Mutating a minibinder against a Streptomyces DUF2267 protein

The target was a DUF2267 domain-containing protein from Streptomyces: MTFEQLLEKVRYEGAYPARAQAEEVVHAVLAAFGRQLTGDEHVELTARLPQEAAVSFTTEIPAIEPLTGWGFVKDLASHTGGTAATTRWDTGTVLRVVAQLAGEELISRSIVQLPWLRTAVRPR

The starting design was a minibinder of 82 residues: SLSEEEEKKFKKRKKIKELMVEAMEEYEVKYNLEDEELRELLEFMGKVLGMSLEDAEEELKNPNLTEPQRFFLEDVIEILKQ

Here is the predicted structure of the unmutated complex.
């Protein structure tokens, strides 16, 4: 799957008005998600993402103390200026599409410390 | 360009997104919700987003729904019926 195909899936899944908005959301969510993962899952996901997404995912060093799912949403919202609701929607949209691309089992392992977000990534 | 069916589905998702965001803000003020209650409400909303119409109608029978949960669920059901 190319980065452009990933953006188009995110745009439709998240009901974003244009690809530019979907792209901003993808970069913000993946940068924040990269801060939460360490070890094997971080390496595996990096290898399975399109290059442009992998750059965002690996932009920052993983945090020493990973956040809870609610904490993750509040932290990301503070960085983007969004609300908890919009941030939860954005996070769920991106992680669902990434799970389809990179493997649902990998994403499930990756969010074990973020159980509040599990329902966000389940397909309908 | 989008097919007529894809455009209809996209519009429904947009309505549900707007409903969730607006309801969260409205209910926070109306019910004076604190952090844990907000977390729980948004968790419920997230579960509803993954439901089909049939699943949502079954969930509406749950006697343990709080008032904001019931109102949100009813509004989502109405959108899904369109």
């Amino acid at each position: 799957m190319t980065f452009e195909q990933l953006l188009e899936k995110v745009r439709y899944e998240g009901a974003y008005p244009a690809r530019a908005q979907a792209e901003e959301v993808v970069h913000a969510v993946l940068a924040a998600f990269g801060r939460q993962l360490t070890g094997d899952e971080h390496v595996e996901l990096t290898a399975r993402l399109p290059q442009e997404a992998a750059v965002s995912f690996t932009t920052e060093i993983p945090a020493i103390e990973p956040l809870t799912g609610w904490g993750f949403v509040k932290d990301l919202a503070s960085h983007t200026g969004g609300t908890a609701a919009t941030t939860r929607w954005d996070t769920g949209t991106v992680l669902r599409v990434v799970a389809q691309l990179a493997g649902e089992e990998l994403i499930s392992r990756s969010i074990v410390q973020l159980p509040w977000l599990r329902t966000a990534v389940r397909p309908r | 360009s989008l097919s007529e069916e894809e455009e209809k589905k996209f519009k429904k998702r947009k309505k549900i997104k707007e409903l969730m965001v607006e309801a969260m803000e409205e209910y926070e003020v109306k019910y004076n919700l604190e952090d844990e209650e907000l977390r729980e409400l948004l968790e419920f909303m997230g579960k509803v987003l993954g439901m089909s119409l049939e699943d949502a109608e079954e969930e509406l029978k749950n006697p343990n729904l709080t008032e904001p949960q019931r109102f949100f669920l009813e509004d989502v059901i109405e959108i899904l019926k369109q």

All structures and effects on binding described here were predicted by computation, and none was measured.

The first mutant carried D35→E in the binder's second helix, and its predicted affinity was higher than that of the starting design. Aspartate and glutamate both lay against the target's W70, hydrogen-bonded to it and formed a salt bridge with the target's K74. The extra methylene may have let the carboxylate reach these partners more comfortably, although the contacts alone did not explain the gain. This mutant became the working design.

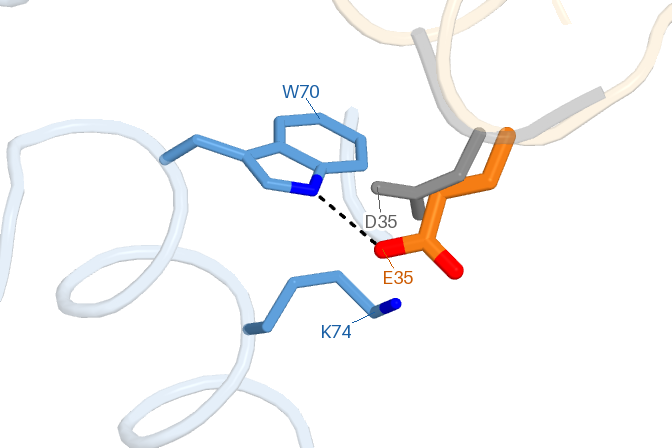
D35→E beside target W70 and K74, with the old side chain in gray, the new one in orange and target residues in blue. Only one of the repeated predictions is pictured each time, with dashes for its possible hydrogen bonds; a bond that most other predictions lack is treated as absent in the text.

The pair L42→A/K47→E, also in the second helix, was expected to reduce affinity greatly and was discarded. L42 had rested against target W70, A84, A85, R88 and W116, whereas alanine reached only R88. K47 had merely grazed target T119, and glutamate found no lasting partner. The lost hydrophobic packing at position 42 was the likelier cause, but neither mutation was tested alone.

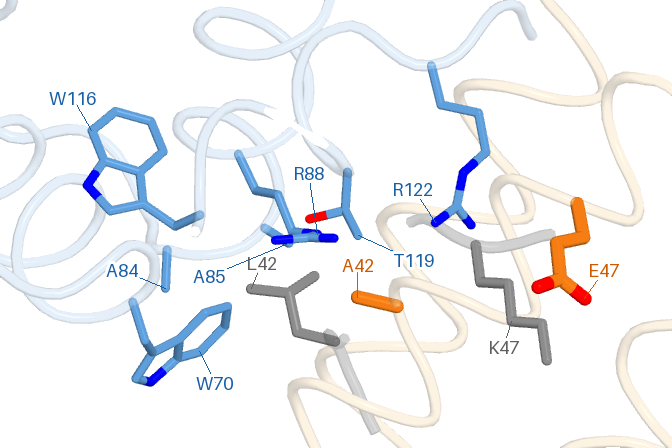
L42→A/K47→E with target W70, A84, A85, R88, W116 and T119.

With K17→E in the first helix, predicted affinity was far lower. The lysine had lain against target W89 and donated a hydrogen bond to the backbone of target G14. The mutant could not be placed reliably on the target, so its contacts were unknown. A carboxylate would plausibly be unwelcome beside a backbone carbonyl and an electron-rich indole ring, both of which suit a cation. Lysine was kept.

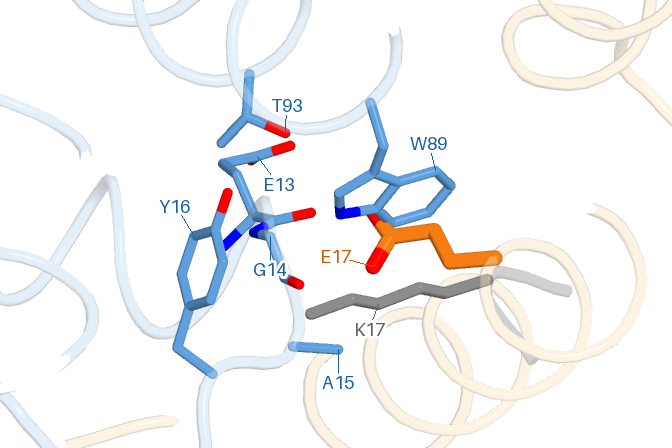
K17→E, overlaid on the working design's pose, near target G14, A15, Y16 and W89.

The mutations I16→M/G50→H, one in each of the first two helices, were predicted to diminish binding. Methionine made fuller contact with target W89 than isoleucine had, and histidine hydrogen-bonded to target R96, where glycine had only brushed target R124. However, the binder's K17 lost its hydrogen bond to target G14. The additions may have disturbed the fit nearby, and the working design stayed as it was.

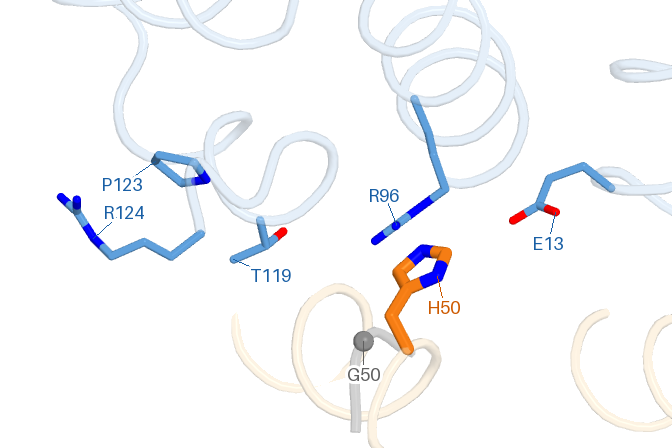
G50→H among target E13, R96, T119, P123 and R124.

Next came R13→D/K17→Y in the first helix, for which predicted affinity was much lower. The binder's R13 had hydrogen-bonded to the backbone of target E13 and, like K17, had touched target W89. No dependable model of the new complex emerged, and the pair was dropped. Losing the charge at position 17 could have been responsible, though the aspartate may also have contributed.

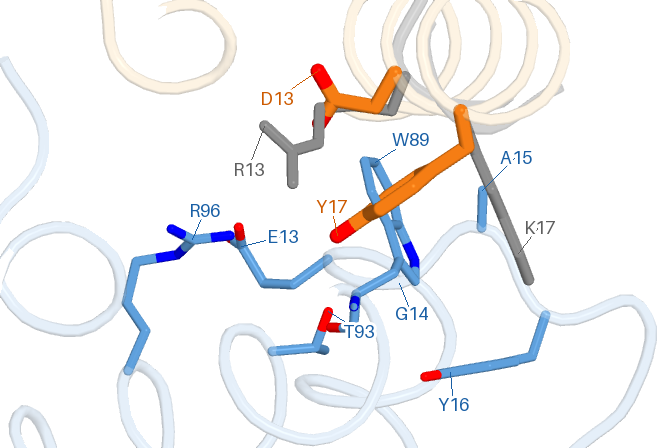
R13→D/K17→Y, superimposed on the working design's pose, with target E13, G14, W89 and R96.

Another pair in the first helix, R13→I/M20→F, was expected to enhance affinity. Isoleucine gave up the arginine's backbone hydrogen bond but nestled against target Y12, E13, A15 and W89, and it removed a positive charge from beside target R96. Phenylalanine kept the methionine's contacts with target A85 and R88 and added W89. Nearby, binder K9 met target Y12, binder I16 met target W89, and binder K17 gained a hydrogen bond to the backbone of target A15. Less repulsion and a fuller nonpolar cover for the tryptophan were both reasonable explanations. The two mutations entered the working design together.

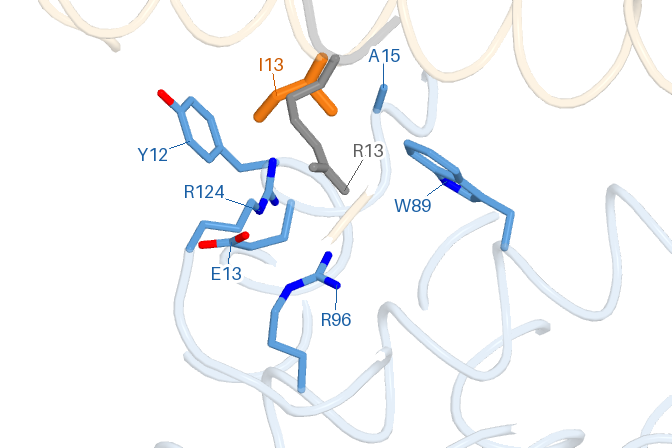
R13→I with target Y12, E13, A15, W89 and R96.

The single mutation K17→R left predicted affinity about the same. Arginine still lay against target W89 but made neither of the lysine's hydrogen bonds to target G14 and A15. This suggested that a long, positively charged side chain beside the indole mattered more than those particular bonds. With nothing gained, the working design retained lysine.

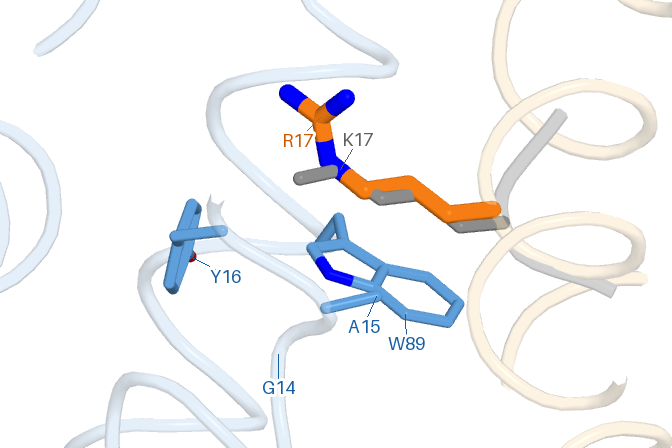
K17→R next to target G14, A15, Y16 and W89.

The combination I13→V/K17→Y/F20→Y/R39→L was predicted to diminish binding sharply and was set aside. The first three mutations replaced residues gathered around target W89, and the fourth replaced an arginine in the second helix that leaned on target W70. The mutant's position on the target was uncertain, so no new contact could be blamed, although position 17 had again lost its charge.

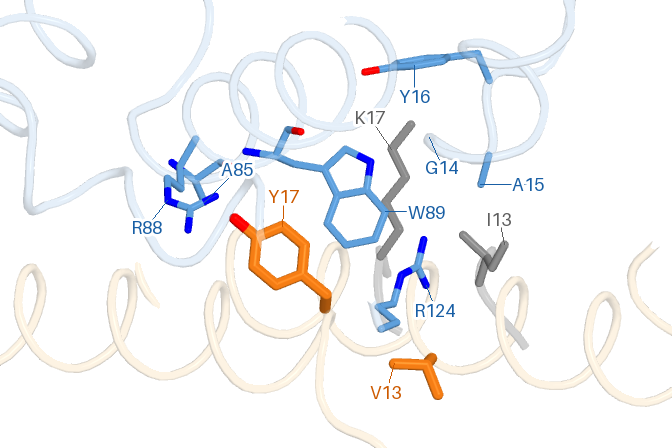
I13→V/K17→Y, laid over the working design's pose, near target G14, A15, Y16 and W89.

For I13→F/K17→Y/V21→L/L42→W, predicted affinity was far lower than for the working design. I13 and K17 had adjoined target W89, V21 had touched target T86, and L42 had sat among target A84, A85, R88 and W116. Four bulkier side chains may have crowded the interface, or the missing cation may have been enough. Without a trustworthy bound structure these possibilities could not be separated, and none of the mutations was kept.

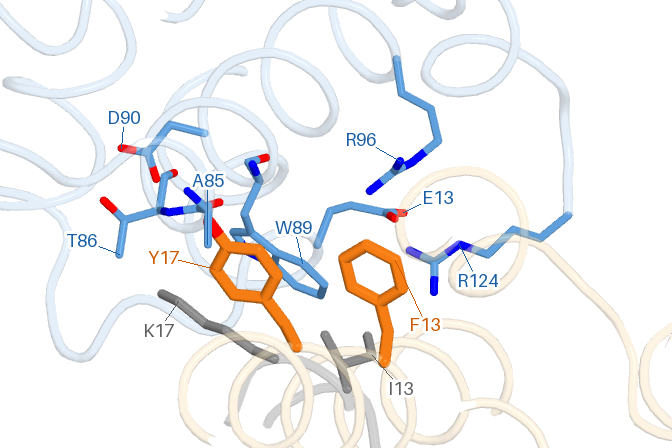
I13→F/K17→Y, placed on the working design's pose, with target E13, T86, W89, D90 and R96.

On its own, L42→F was expected to reduce affinity. The ring kept contact with target R88 but exchanged the leucine's other target partners, A84, A85 and W116, for W70 and V73. The binder's neighboring E43 also lost touch with target W116. Hydrophobicity alone was apparently insufficient here, and a branched aliphatic chain seemed to fit better than a flat ring. Leucine stayed.

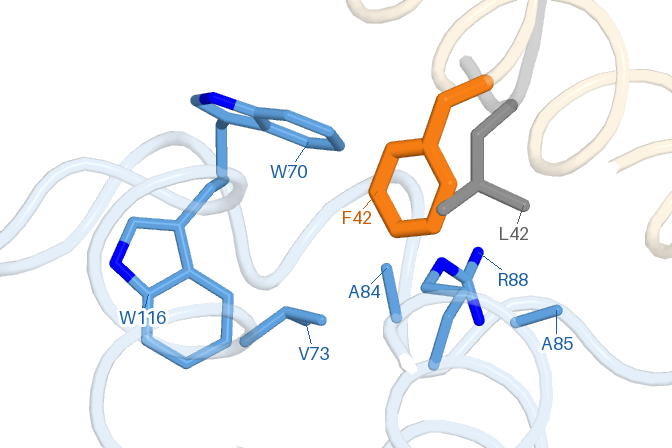
L42→F amid target W70, V73, A84, A85, R88 and W116.

The mutant F10→R/F20→V/E35→L/G46→S, spanning the first two helices, had much lower predicted affinity and was not retained. F10 had covered target Y12 and A15, F20 had covered target A85, R88 and W89, and G46 had skimmed target R88 and T119. The new contacts could not be modelled with confidence. Still, two aromatic rings were gone, and leucine could not reproduce the polar bonds from E35 to target W70 and K74, so several losses probably added up.

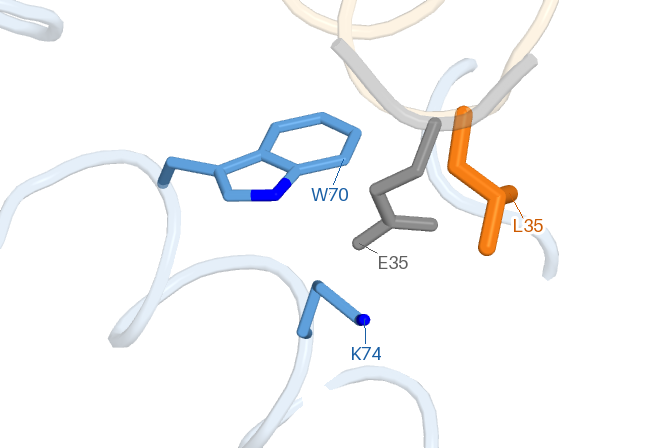
E35→L, overlaid on the working design's pose, beside target W70 and K74.

The related set F20→V/E35→L/R39→K/L49→M was predicted to diminish binding severely. R39 and L49, in the second helix, had touched target W70 and W89 respectively, and the mutant yielded no credible bound arrangement. Because those two replacements were conservative, suspicion fell on the smaller side chain at position 20 and the missing acid at 35, though neither was isolated. The working design was unchanged.

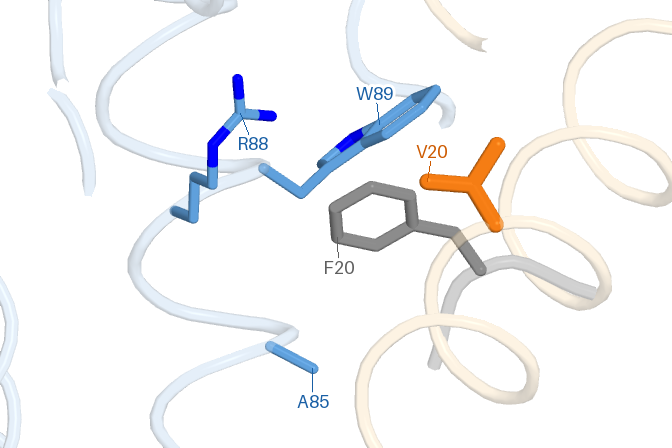
F20→V with target A85, R88 and W89.

With E6→D/K14→N/E25→R/E35→D, predicted affinity was lower. In the first helix, D6 kept a backbone hydrogen bond to target Y12 but no longer pressed against it, N14 made closer contact with target A15, and R25 lost a faint contact with target T83. Binder K9 and I13 also parted from target Y12. D35 had the same partners as E35, but this reversal of the first mutation may have added to the cost of looser packing around the tyrosine. All four were rejected.

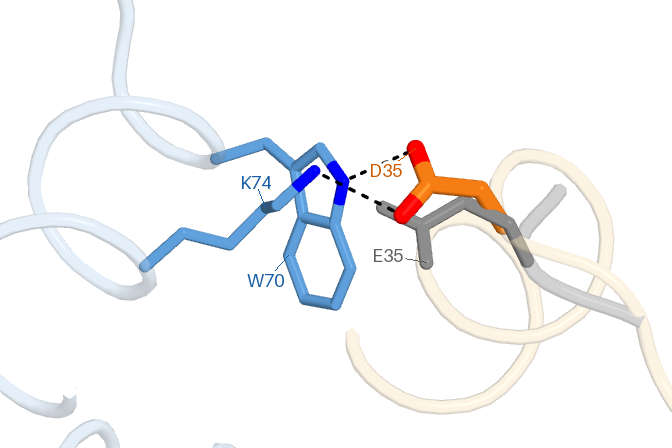
E35→D alongside target W70 and K74.

Introducing I16→F/R39→W/G46→Y/L49→E was expected to reduce affinity by a wide margin. Each new residue found a partner: F16 stayed on target W89, W39 spread from target W70 to G69 and R88, Y46 hydrogen-bonded to the backbone of target R88, and E49 left target W89 for a salt bridge with target R124. Meanwhile, binder L42 lost target A84, A85 and W116. The large rings on either side may have pried the leucine from its seat, and the mutant was abandoned.

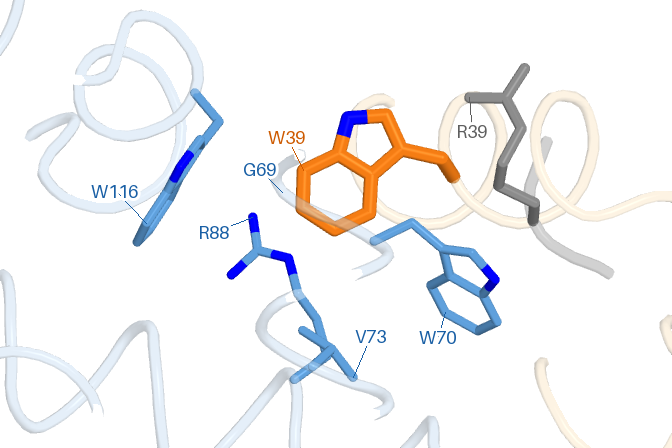
R39→W near target G69, W70, V73, R88 and W116.

Predicted affinity for K17→I was far lower, so the mutation was not adopted. Isoleucine's side chain could offer neither the lysine's charge beside target W89 nor its hydrogen bonds to target G14 and A15, and no reliable placement was found. Since arginine had been tolerated without those bonds while glutamate had not, the likeliest requirement was a long cationic side chain.

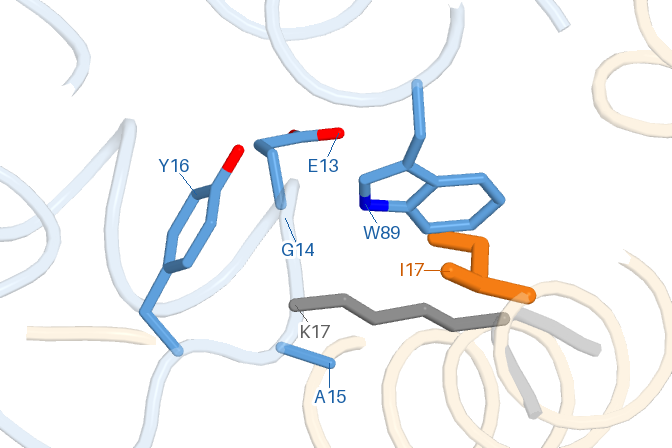
K17→I, superimposed on the working design's pose, with target E13, G14, A15, Y16 and W89.

The set K17→R/V21→E/L49→S/G50→I was predicted to boost binding and became the working design. R17 gave up the lysine's hydrogen bonds but lay against target Y16 as well as W89. E21 replaced a nonpolar contact with target T86 by a hydrogen bond. S49 largely withdrew from target W89, while I50 settled against target R96 and P123, where glycine had offered almost nothing. In the third helix, binder D55 gained a salt bridge with target R124. Because K17→R alone had been neutral, the gain probably involved the other mutations, but their shares were unresolved.

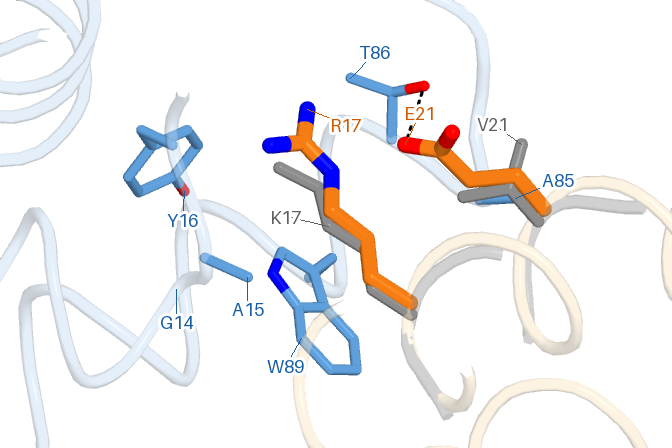
K17→R/V21→E with target G14, A15, Y16, A85, T86 and W89.

This last mutant was the best overall. It carried R13→I/K17→R/M20→F/V21→E/D35→E/L49→S/G50→I, its predicted affinity was far higher than that of the starting design, and its interface was modelled with confidence.

The final sequence was: SLSEEEEKKFKKIKKIRELFEEAMEEYEVKYNLEEEELRELLEFMGKVSIMSLEDAEEELKNPNLTEPQRFFLEDVIEILKQ

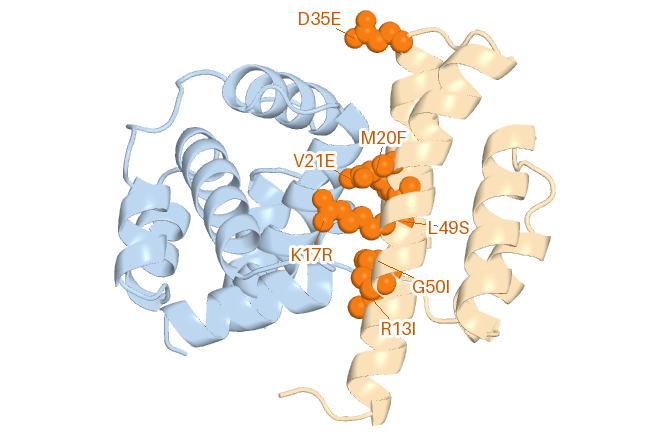
The final complex, with the target in pale blue, the binder in pale orange and side chains that differ from the start as orange spheres.

Against this target, the predictions favored a first helix that surrounded target W89 with nonpolar side chains at binder positions 13, 16 and 20 and a lysine or arginine at 17. Binder E6, K9 and F10 covered target Y12. On the second helix, they favored leucine at 42 against target R88, and glutamate over aspartate at 35 for target W70 and K74. A hydrogen-bonding glutamate at 21 and an isoleucine at 50 were favored too, though only as part of a group.

The clearest things to avoid, by predicted affinity, were an acidic or uncharged residue at binder position 17 and an aromatic ring at 42. Combined mutants also argued, less directly, against shrinking positions 20 or 42, removing the acid at 35, and placing large rings at 39 and 46, where new contacts came at the expense of existing packing.